# Nanobody replacements against a single-stranded DNA-binding protein

The target was the single-stranded DNA-binding protein of Thioalkalivibrio.

Target sequence: MAAGGDAMIYASVHGRLGADPVAGETKTGKPMVRASVAIDVTPHNAEEPVWVSLLAFGAAAEALDRAAKGEMVTAQGRMTRGRYTGRDGSLRESWTLIPDAVLTARSARPSGKRRATA

Starting nanobody, numbered sequentially along its chain: QVKLQQSGGGLVQPGGSLRLSCAASESNPIFYDRGWYRQAPGNQRELVATIDPLGETDYADSVKGRFTISRDNAKNTVYLQMNNLEPGDTAVYYCNLLDKFKKNGKKDYWGQGTQVTVSS

Structure prediction before any mutation:
Amino acid sequence: MAAGGDAMIYASVHGRLGADPVAGETKTGKPMVRASVAIDVTPHNAEEPVWVSLLAFGAAAEALDRAAKGEMVTAQGRMTRGRYTGRDGSLRESWTLIPDAVLTARSARPSGKRRATA
Amino acid sequence: QVKLQQSGGGLVQPGGSLRLSCAASESNPIFYDRGWYRQAPGNQRELVATIDPLGETDYADSVKGRFTISRDNAKNTVYLQMNNLEPGDTAVYYCNLLDKFKKNGKKDYWGQGTQVTVSS
Repeated sequence: MAAGGDAMIYASVHGRLGADPVAGETKTGKPMVRASVAIDVTPHNAEEPVWVSLLAFGAAAEALDRAAKGEMVTAQGRMTRGRYTGRDGSLRESWTLIPDAVLTARSARPSGKRRATA
Repeated sequence: QVKLQQSGGGLVQPGGSLRLSCAASESNPIFYDRGWYRQAPGNQRELVATIDPLGETDYADSVKGRFTISRDNAKNTVYLQMNNLEPGDTAVYYCNLLDKFKKNGKKDYWGQGTQVTVSS
């Protein structure tokens, strides 16, 4: 049976930015933006949100960069899991979505037929 | 803060192969450029290979076709596969992580170095 090495998660997330996005560039100068999104995965409960990182490139990065802390964003793309040892020696996990589409308040206006509905 | 831990290296005959590894800890490295540099005695440290967050790679001319950089995000590790090694590849190899986000400016982090010796 396959060990899951070929499997991937493609997801759409909807949540609020925990801080202003942070801009950077790839090696060739393409826009690159990262952000953290708080997602309520326990509806009806006042529980701790799940945090998902966004790492966006190109046009998706430009769209994400226009958003601000606290703003609702929707992003869809591949999910990847990062693992690393924290400063305290603990094994940490993080989840990152690399979006091929980002929707914010500034990009929510109708723009074409192929836009995903919210 | 990022900590980089290297492994691999050693002594190999010309034409042989080695694989270097560099695991990152204390921060998630998925956001950053990763790379390998090397420094032979009496020389300046030189770029060998890079891989960016999109997975785009670049190589020094002297190693193209022989070396391959790769990344395993599940293990937070980058690798340098070195094939057809030559005595001129003898050096201390350093892995590198480069933070290119504006908030910090550019900041390099370095591994401890791994000796590669190709006996002639």

All structures and binding outcomes described here were computed predictions, not experimental measurements.

## Round 1: positions 30 and 56

The nanobody received alanine in place of Ile30 and proline in place of Glu56, and the calculation strongly disfavored the pair. Ile30, in the CDR1 loop, had rested against the target's Thr96, while Glu56, in CDR2, had no steady partner. The variant could not be placed reliably on the target. Alanine removes hydrophobic bulk and proline restricts the backbone, so either could have been responsible.

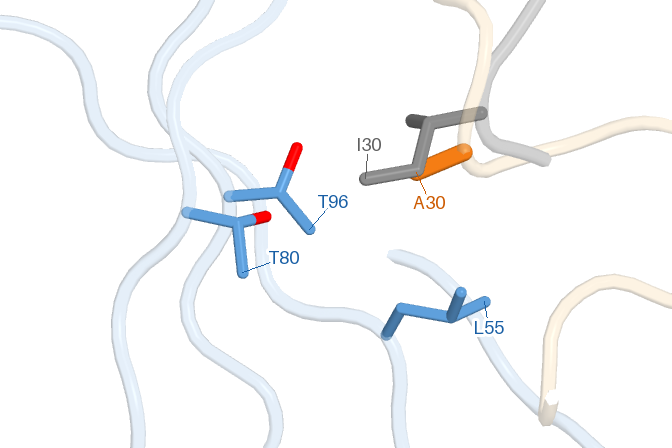
Alanine in place of Ile30 near target Leu55, Thr80 and Thr96, with the old side chain gray, the new one orange and target residues blue. Dashes in these pictures mark polar contacts in a single prediction; the text follows the consensus of the predictions, so the two can differ.

## Round 2: position 28

Glutamate in place of Asn28 left the modelled interface about as good as before, and the parent sequence was kept. This CDR1 asparagine had lain against target Tyr84 and hydrogen-bonded to Ser94. Glutamate touched both and formed a salt bridge with target Arg34, but the Ser94 hydrogen bond disappeared, as did one from the nanobody's Asn76 to the backbone of target Arg83. Gains and losses may have cancelled.

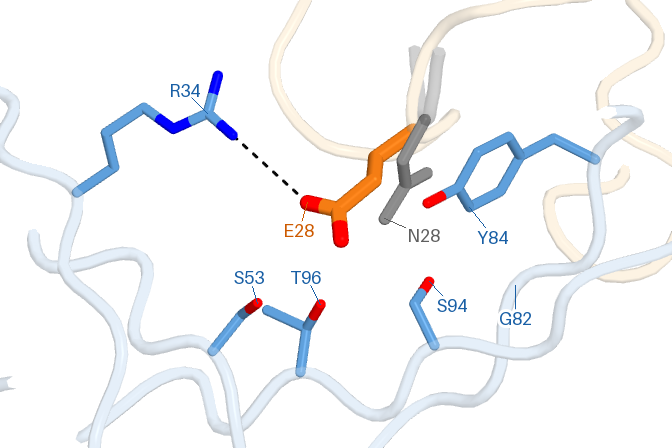
Glutamate in place of Asn28, with target Arg34, Tyr84 and Ser94.

## Round 3: positions 100 and 101

With arginine in place of Lys100 and tryptophan in place of Phe101, both in CDR3, the design scored level with the parent sequence, which stayed. Phe101 had covered target Val22, Ala23, Gly24, Met32 and Arg34, and the larger ring also reached Val33 and Leu55. Position 100 exchanged a hydrogen bond to the backbone of target Thr26 for one to that of Glu25. Losses elsewhere, including the hydrogen bond from the nanobody's Tyr32 to target Arg34, perhaps offset the broader coverage.

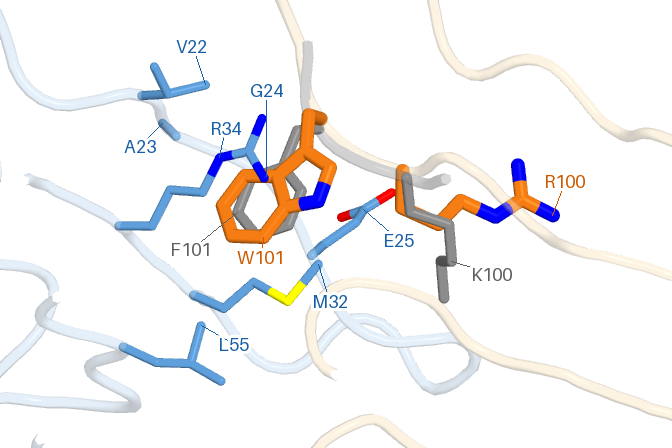
Arginine in place of Lys100 and tryptophan in place of Phe101, with target Val22, Glu25, Met32, Arg34 and Leu55.

## Round 4: position 101

Valine in place of Phe101 scored far below the parent sequence. No dependable bound arrangement emerged. As the only replacement, it pointed directly to the importance of this position: valine is hydrophobic, but was probably too short to span the target surface from Val22 to Arg34.

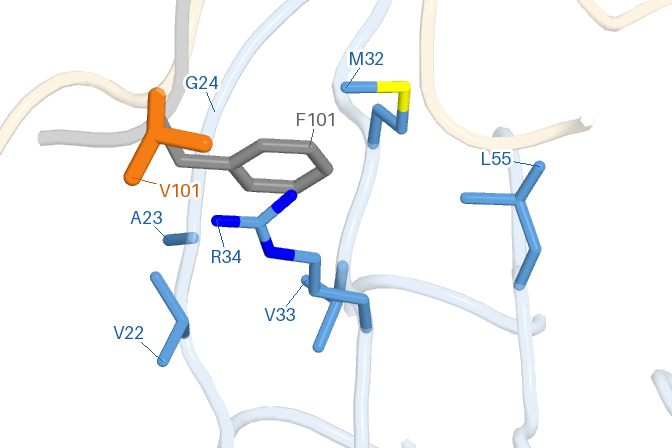
Valine in place of Phe101, with target Val22, Met32 and Arg34.

## Round 5: positions 30 and 102

Methionine in place of Ile30, together with isoleucine in place of Lys102, was disfavored by the calculation. Ile30 had touched target Thr96, and Lys102 in CDR3 had lain against target Ala23, their backbones joined by a hydrogen bond. The variant's position on the target was uncertain. Methionine is more flexible than isoleucine, and a branched side chain at 102 might disturb the loop, but these effects could not be separated.

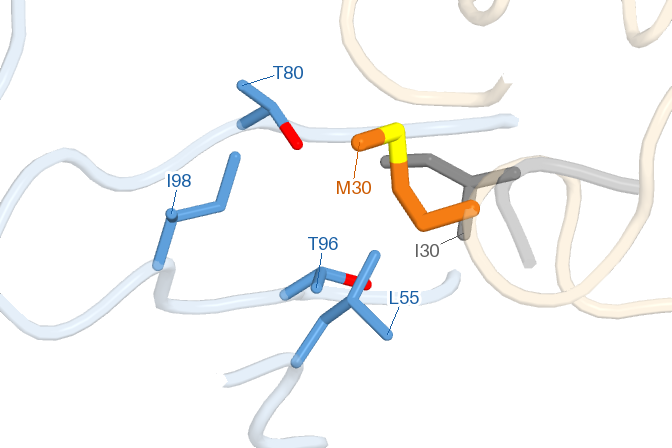
Methionine in place of Ile30, with target Leu55, Thr80, Thr96 and Ile98.

## Round 6: position 54

When the nanobody took glutamate in place of Leu54, the modelled interface improved greatly, and the variant became the parent sequence. The CDR2 leucine had leaned on target Phe57. Glutamate preserved that contact and added a salt bridge to target Lys30, while the nanobody's Asp52 engaged target Lys27. These gains apparently outweighed the loss of Lys100's hydrogen bond to target Thr26. Glutamate likely suited the site because its carbon stem could lie against the ring while its charged tip met the lysine.

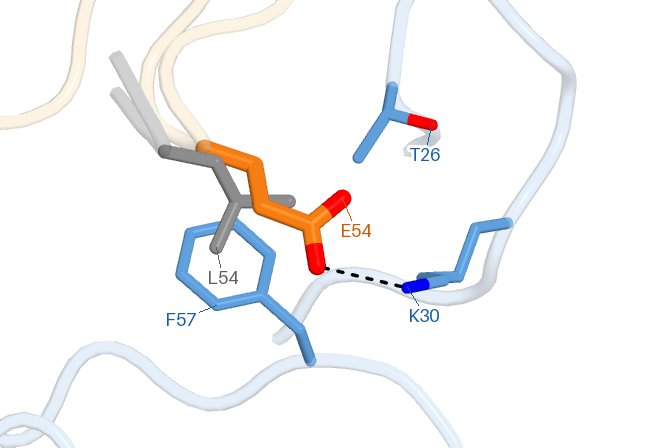
Glutamate in place of the nanobody's Leu54, with target Thr26, Lys30 and Phe57.

## Round 7: positions 30 and 52

Proline in place of Ile30, combined with isoleucine in place of Asp52, was heavily disfavored by the calculation, which found no trustworthy complex. Ile30 had contacted target Thr96, and Asp52 had hydrogen-bonded to the backbone of target Lys27. An isoleucine side chain cannot form such a bond, and proline might have reshaped CDR1. Neither could be blamed alone.

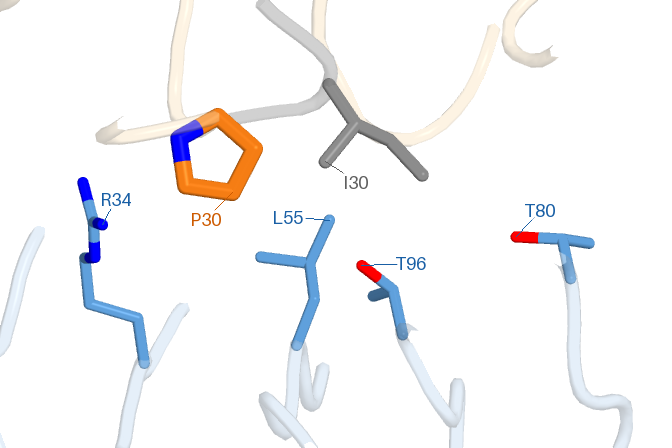
Proline in place of Ile30, laid onto the earlier design's pose, with target Arg34, Leu55, Thr80 and Thr96.

## Round 8: positions 100 and 101

Arginine in place of Lys100 and tryptophan in place of Phe101, now alongside Glu54, scored above the parent sequence, and both were carried forward. Lys100 had only grazed the target, whereas arginine settled against its Thr26 and Lys27. Tryptophan kept the phenylalanine's contacts and added target Leu55, although the nanobody's Asp52 let go of target Lys27. The same pair had been neutral in round 3, so its value seemed to depend on the residue at position 54.

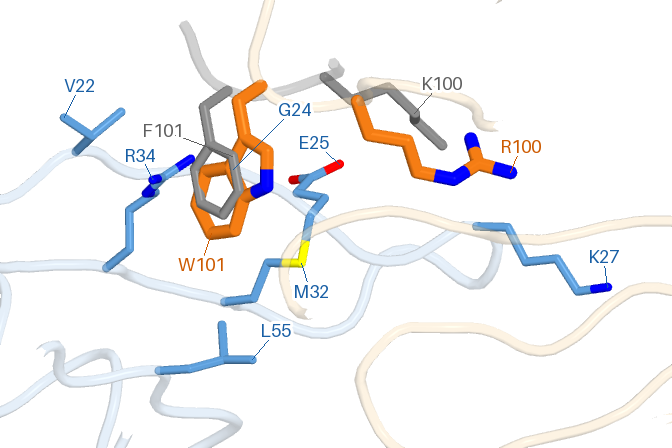
Arginine in place of Lys100 and tryptophan in place of Phe101, with target Val22, Lys27, Met32, Arg34 and Leu55.

## Round 9: positions 58 and 100

With serine in place of Asp58 and isoleucine in place of Arg100, the modelled interface deteriorated sharply. Asp58, in CDR2, had formed a salt bridge with target Lys27, but serine found no steady partner. Position 100 moved from target Thr26 and Lys27 to Glu25 and Met32, and the whole nanobody shifted. Its Asp33 and Tyr37 made new hydrogen bonds to target Lys27, evidently without making up the loss. The original contacts may have helped to hold that target loop.

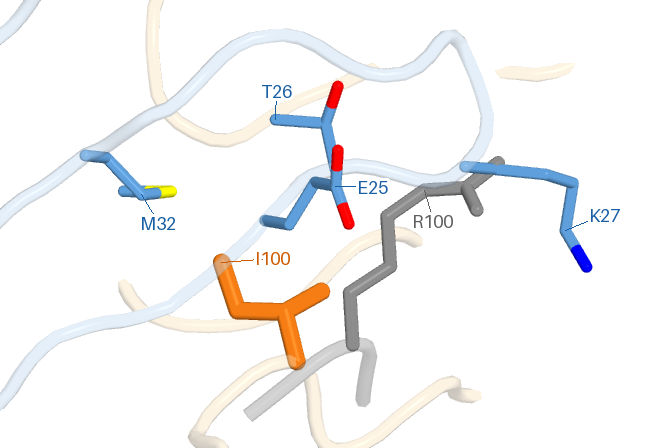
Isoleucine in place of Arg100, with target Glu25, Thr26, Lys27 and Met32.

## Round 10: positions 28 and 31

A variant with tyrosine in place of Asn28 and tryptophan in place of Phe31 scored far below the parent sequence. Tyrosine merely brushed target Tyr84 and Ser94, without asparagine's hydrogen bond. Phe31 had lain on target Arg34, Ser53 and Leu55, and tryptophan lost Ser53. The nanobody's Glu26 also lost its backbone hydrogen bond to target Thr85, and Ile30 left target Thr96. Enlarging both side chains may have crowded CDR1 away from the surface.

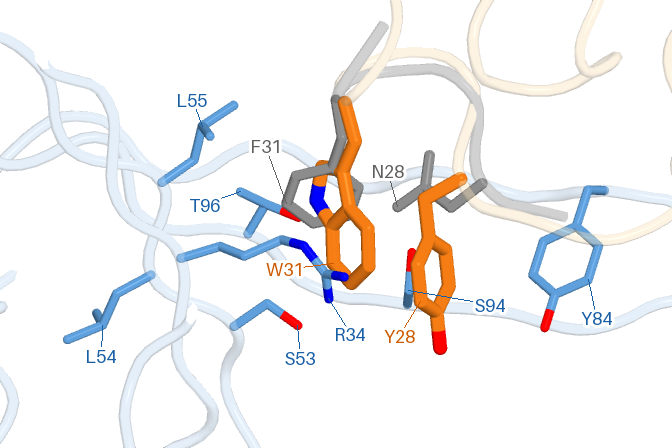
Tyrosine in place of Asn28 and tryptophan in place of Phe31, with target Arg34, Leu55, Tyr84 and Ser94.

## Round 11: position 31

Glutamate in place of Phe31 was disfavored by the calculation. It formed a salt bridge with target Arg34, but gave up the ring's packing against Arg34, Ser53 and Leu55. An exposed charge pair can be worth less than a well-seated aromatic ring, and that was plausibly the case here.

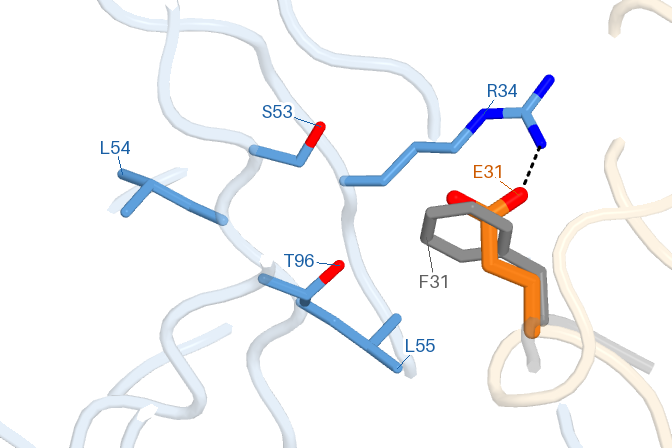
Glutamate in place of Phe31, with target Arg34, Ser53 and Leu55.

## Round 12: positions 28 and 31

With isoleucine in place of Asn28 and alanine in place of Phe31, the modelled interface deteriorated severely, leaving no credible bound arrangement. Isoleucine lacked the polar group that had bonded to target Ser94, and alanine lacked the ring that had covered target Arg34 and Leu55. The result agreed with a need for bulk at 31, without isolating it.

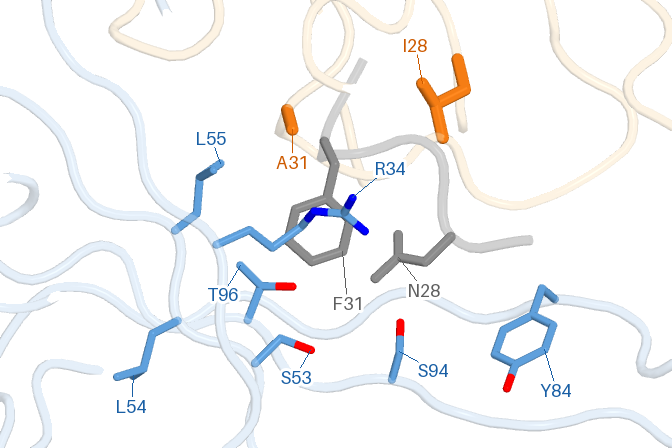
Isoleucine in place of Asn28 and alanine in place of Phe31, with target Arg34, Leu55, Tyr84 and Ser94.

## Round 13: positions 53 and 100

Tryptophan in place of Pro53 and glutamate in place of Arg100 were strongly disfavored, and the variant could not be positioned with confidence. Pro53 had sat against target Phe57, where tryptophan may have been too large. Arg100 had touched target Thr26 and Lys27, and reversing its charge could have introduced repulsion from target Glu25. Either explanation remained possible.

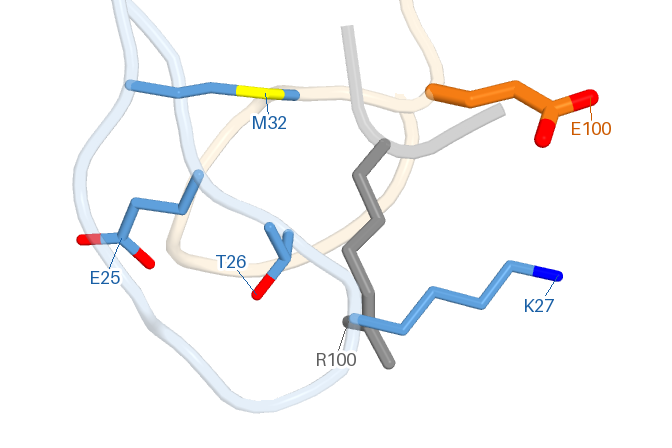
Glutamate in place of Arg100, with target Glu25, Thr26, Lys27 and Met32.

## Round 14: position 30

Valine in place of Ile30 made little difference to the calculation, so isoleucine stayed. It had by now been contacting target Thr80 and Thr96, while valine only skimmed Leu55 and Thr96. Snug packing therefore seemed dispensable here, at least when the side chain remained branched and hydrophobic.

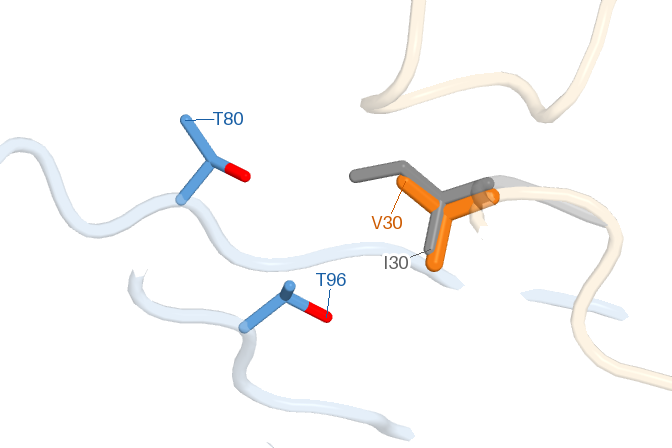
Valine in place of Ile30, with target Thr80 and Thr96.

## Round 15: positions 26 and 101

The design carrying tyrosine in place of Glu26 and arginine in place of Trp101 scored far below the parent sequence. No convincing complex was obtained. Glu26, in CDR1, had bonded to target Thr85 through its backbone, which tyrosine could in principle also do. Arginine brought a positive charge to a largely nonpolar patch beside target Arg34, making it the likelier cause, though it was not tested alone.

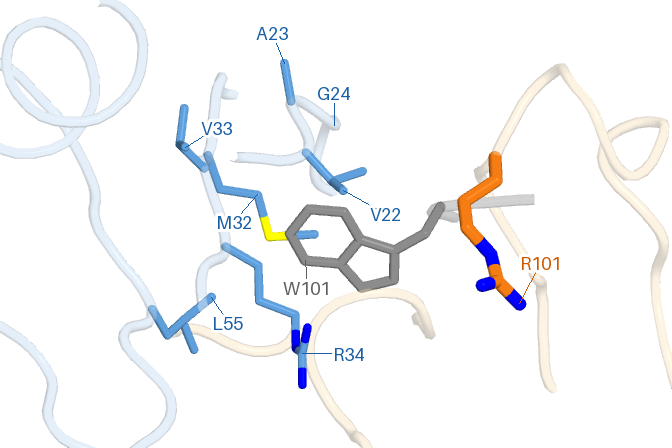
Arginine in place of Trp101, with target Val22, Met32, Arg34 and Leu55.

## Round 16: positions 31 and 54

Tryptophan in place of Phe31 and serine in place of Glu54 scored about even with the parent sequence, which was retained. This time tryptophan kept target Arg34, Ser53 and Leu55, suggesting that round 10 had suffered from the tyrosine or from the combination. Serine still touched target Phe57 but lost the salt bridge to Lys30. The nanobody's Glu56 took over that bridge, so an acid near the lysine may have mattered more than its exact position.

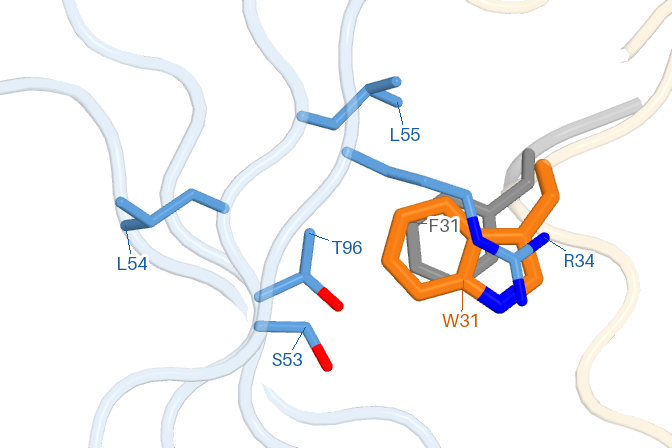
Tryptophan in place of Phe31, with target Arg34, Ser53 and Leu55.

## Round 17: position 101

Leucine in place of Trp101 caused the modelled interface to deteriorate. Leucine still covered target Val22, Ala23, Gly24, Met32 and Arg34, but no longer reached Val33 or Leu55. Taken with the valine result, this suggested that the patch rewarded a broad, flat ring beyond hydrophobicity alone.

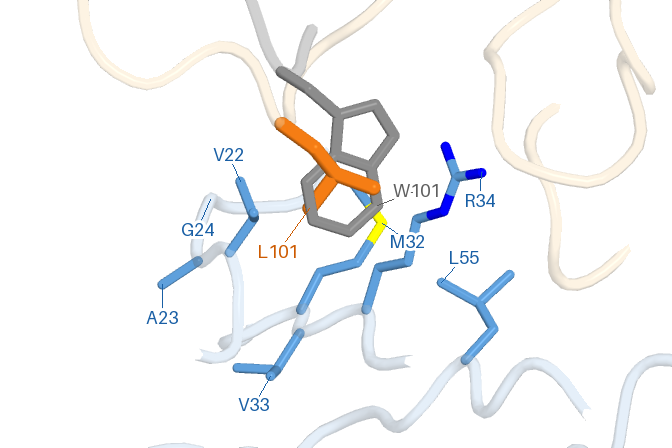
Leucine in place of Trp101, with target Val22, Met32, Val33, Arg34 and Leu55.

## Round 18: position 29

Isoleucine in place of Pro29 was favored by the calculation, and it entered the parent sequence. Neither residue made steady contact with the target, so direct contacts did not explain the gain. Elsewhere, the nanobody's Ile30 reached target Leu55, Lys102 regained its backbone bond to target Ala23, and Asn76 traded its bond to target Arg83 for contact with Tyr84. Removing proline's constraint may have let CDR1 settle differently.

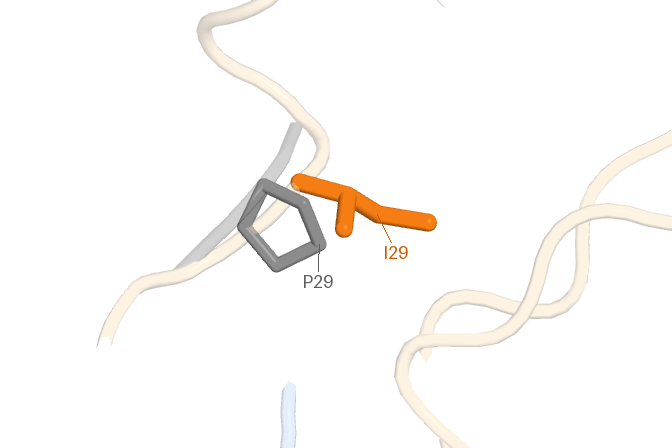
Isoleucine in place of Pro29, with no target residue close enough to be drawn.

## Round 19: positions 28 and 53

With aspartate in place of Asn28 and valine in place of Pro53, the modelled interface improved, and both replacements were kept. Aspartate, similar in shape to asparagine, preserved the contact with target Tyr84 and the hydrogen bond to Ser94, against which it now also packed. Valine retained proline's contacts with target Met32 and Phe57 and added Leu55. Both seemed to refine an existing fit, and the credit could not be divided.

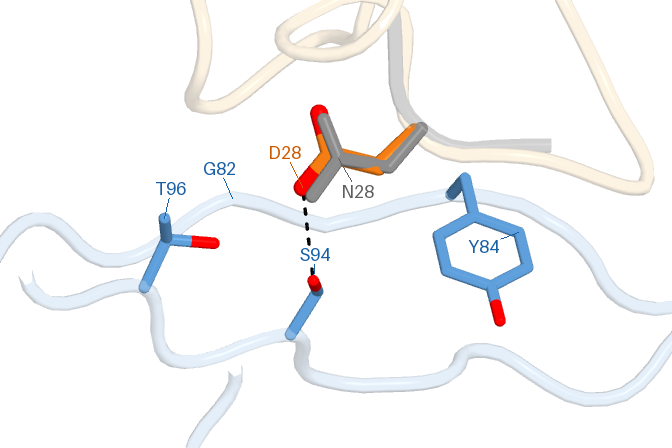
Aspartate in place of Asn28, with target Gly82, Tyr84, Ser94 and Thr96.

## The resulting design

The best design overall came from round 19 and carried Asp28, Ile29, Val53, Glu54, Arg100 and Trp101 as its replacements. It scored far above the starting nanobody, and its interface was predicted with confidence.

Final sequence: QVKLQQSGGGLVQPGGSLRLSCAASESDIIFYDRGWYRQAPGNQRELVATIDVEGETDYADSVKGRFTISRDNAKNTVYLQMNNLEPGDTAVYYCNLLDRWKKNGKKDYWGQGTQVTVSS

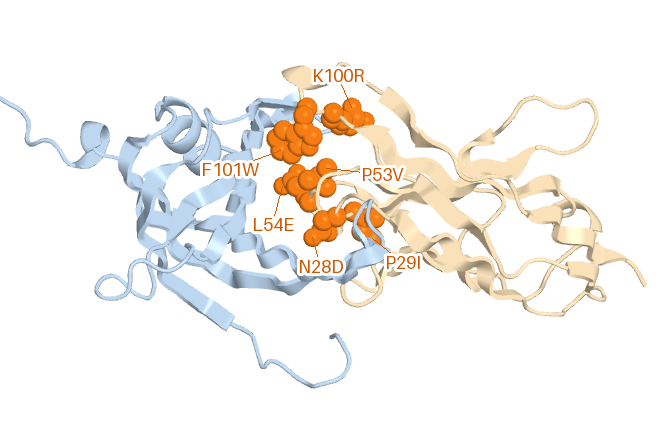
The whole final complex, with the target pale blue, the nanobody pale orange and side chains that differ from the start as orange spheres.

## What the predictions favored

The predictions favored aromatic rings at nanobody positions 101 and 31, both touching target Arg34 and Leu55. Position 101 needed a large ring to cover target Val22, Met32 and their neighbors, and position 31 accepted phenylalanine or, in one combination, tryptophan. In CDR2, they favored an acid within reach of target Lys30, supplied by Glu54, which gave the largest single gain.

The supporting preferences were less certain, since many came from paired replacements. They included a short hydrogen-bonding side chain at 28 for target Ser94, compact hydrophobic residues at 30 and 53 near target Leu55, and Arg100 with Asp52 and Asp58 around target Lys27. Isoleucine was preferred to proline at 29. Backbone hydrogen bonds from the nanobody's Glu26, Asn73 and Lys102 to target Thr85, Arg83 and Ala23, respectively, completed the modelled interface.

The clearest things to avoid were smaller aliphatic residues at 101 and trading the ring at 31 for a charge. New salt bridges to target Arg34 brought no predicted gain, whereas the one to Lys30, added while existing packing was preserved, did.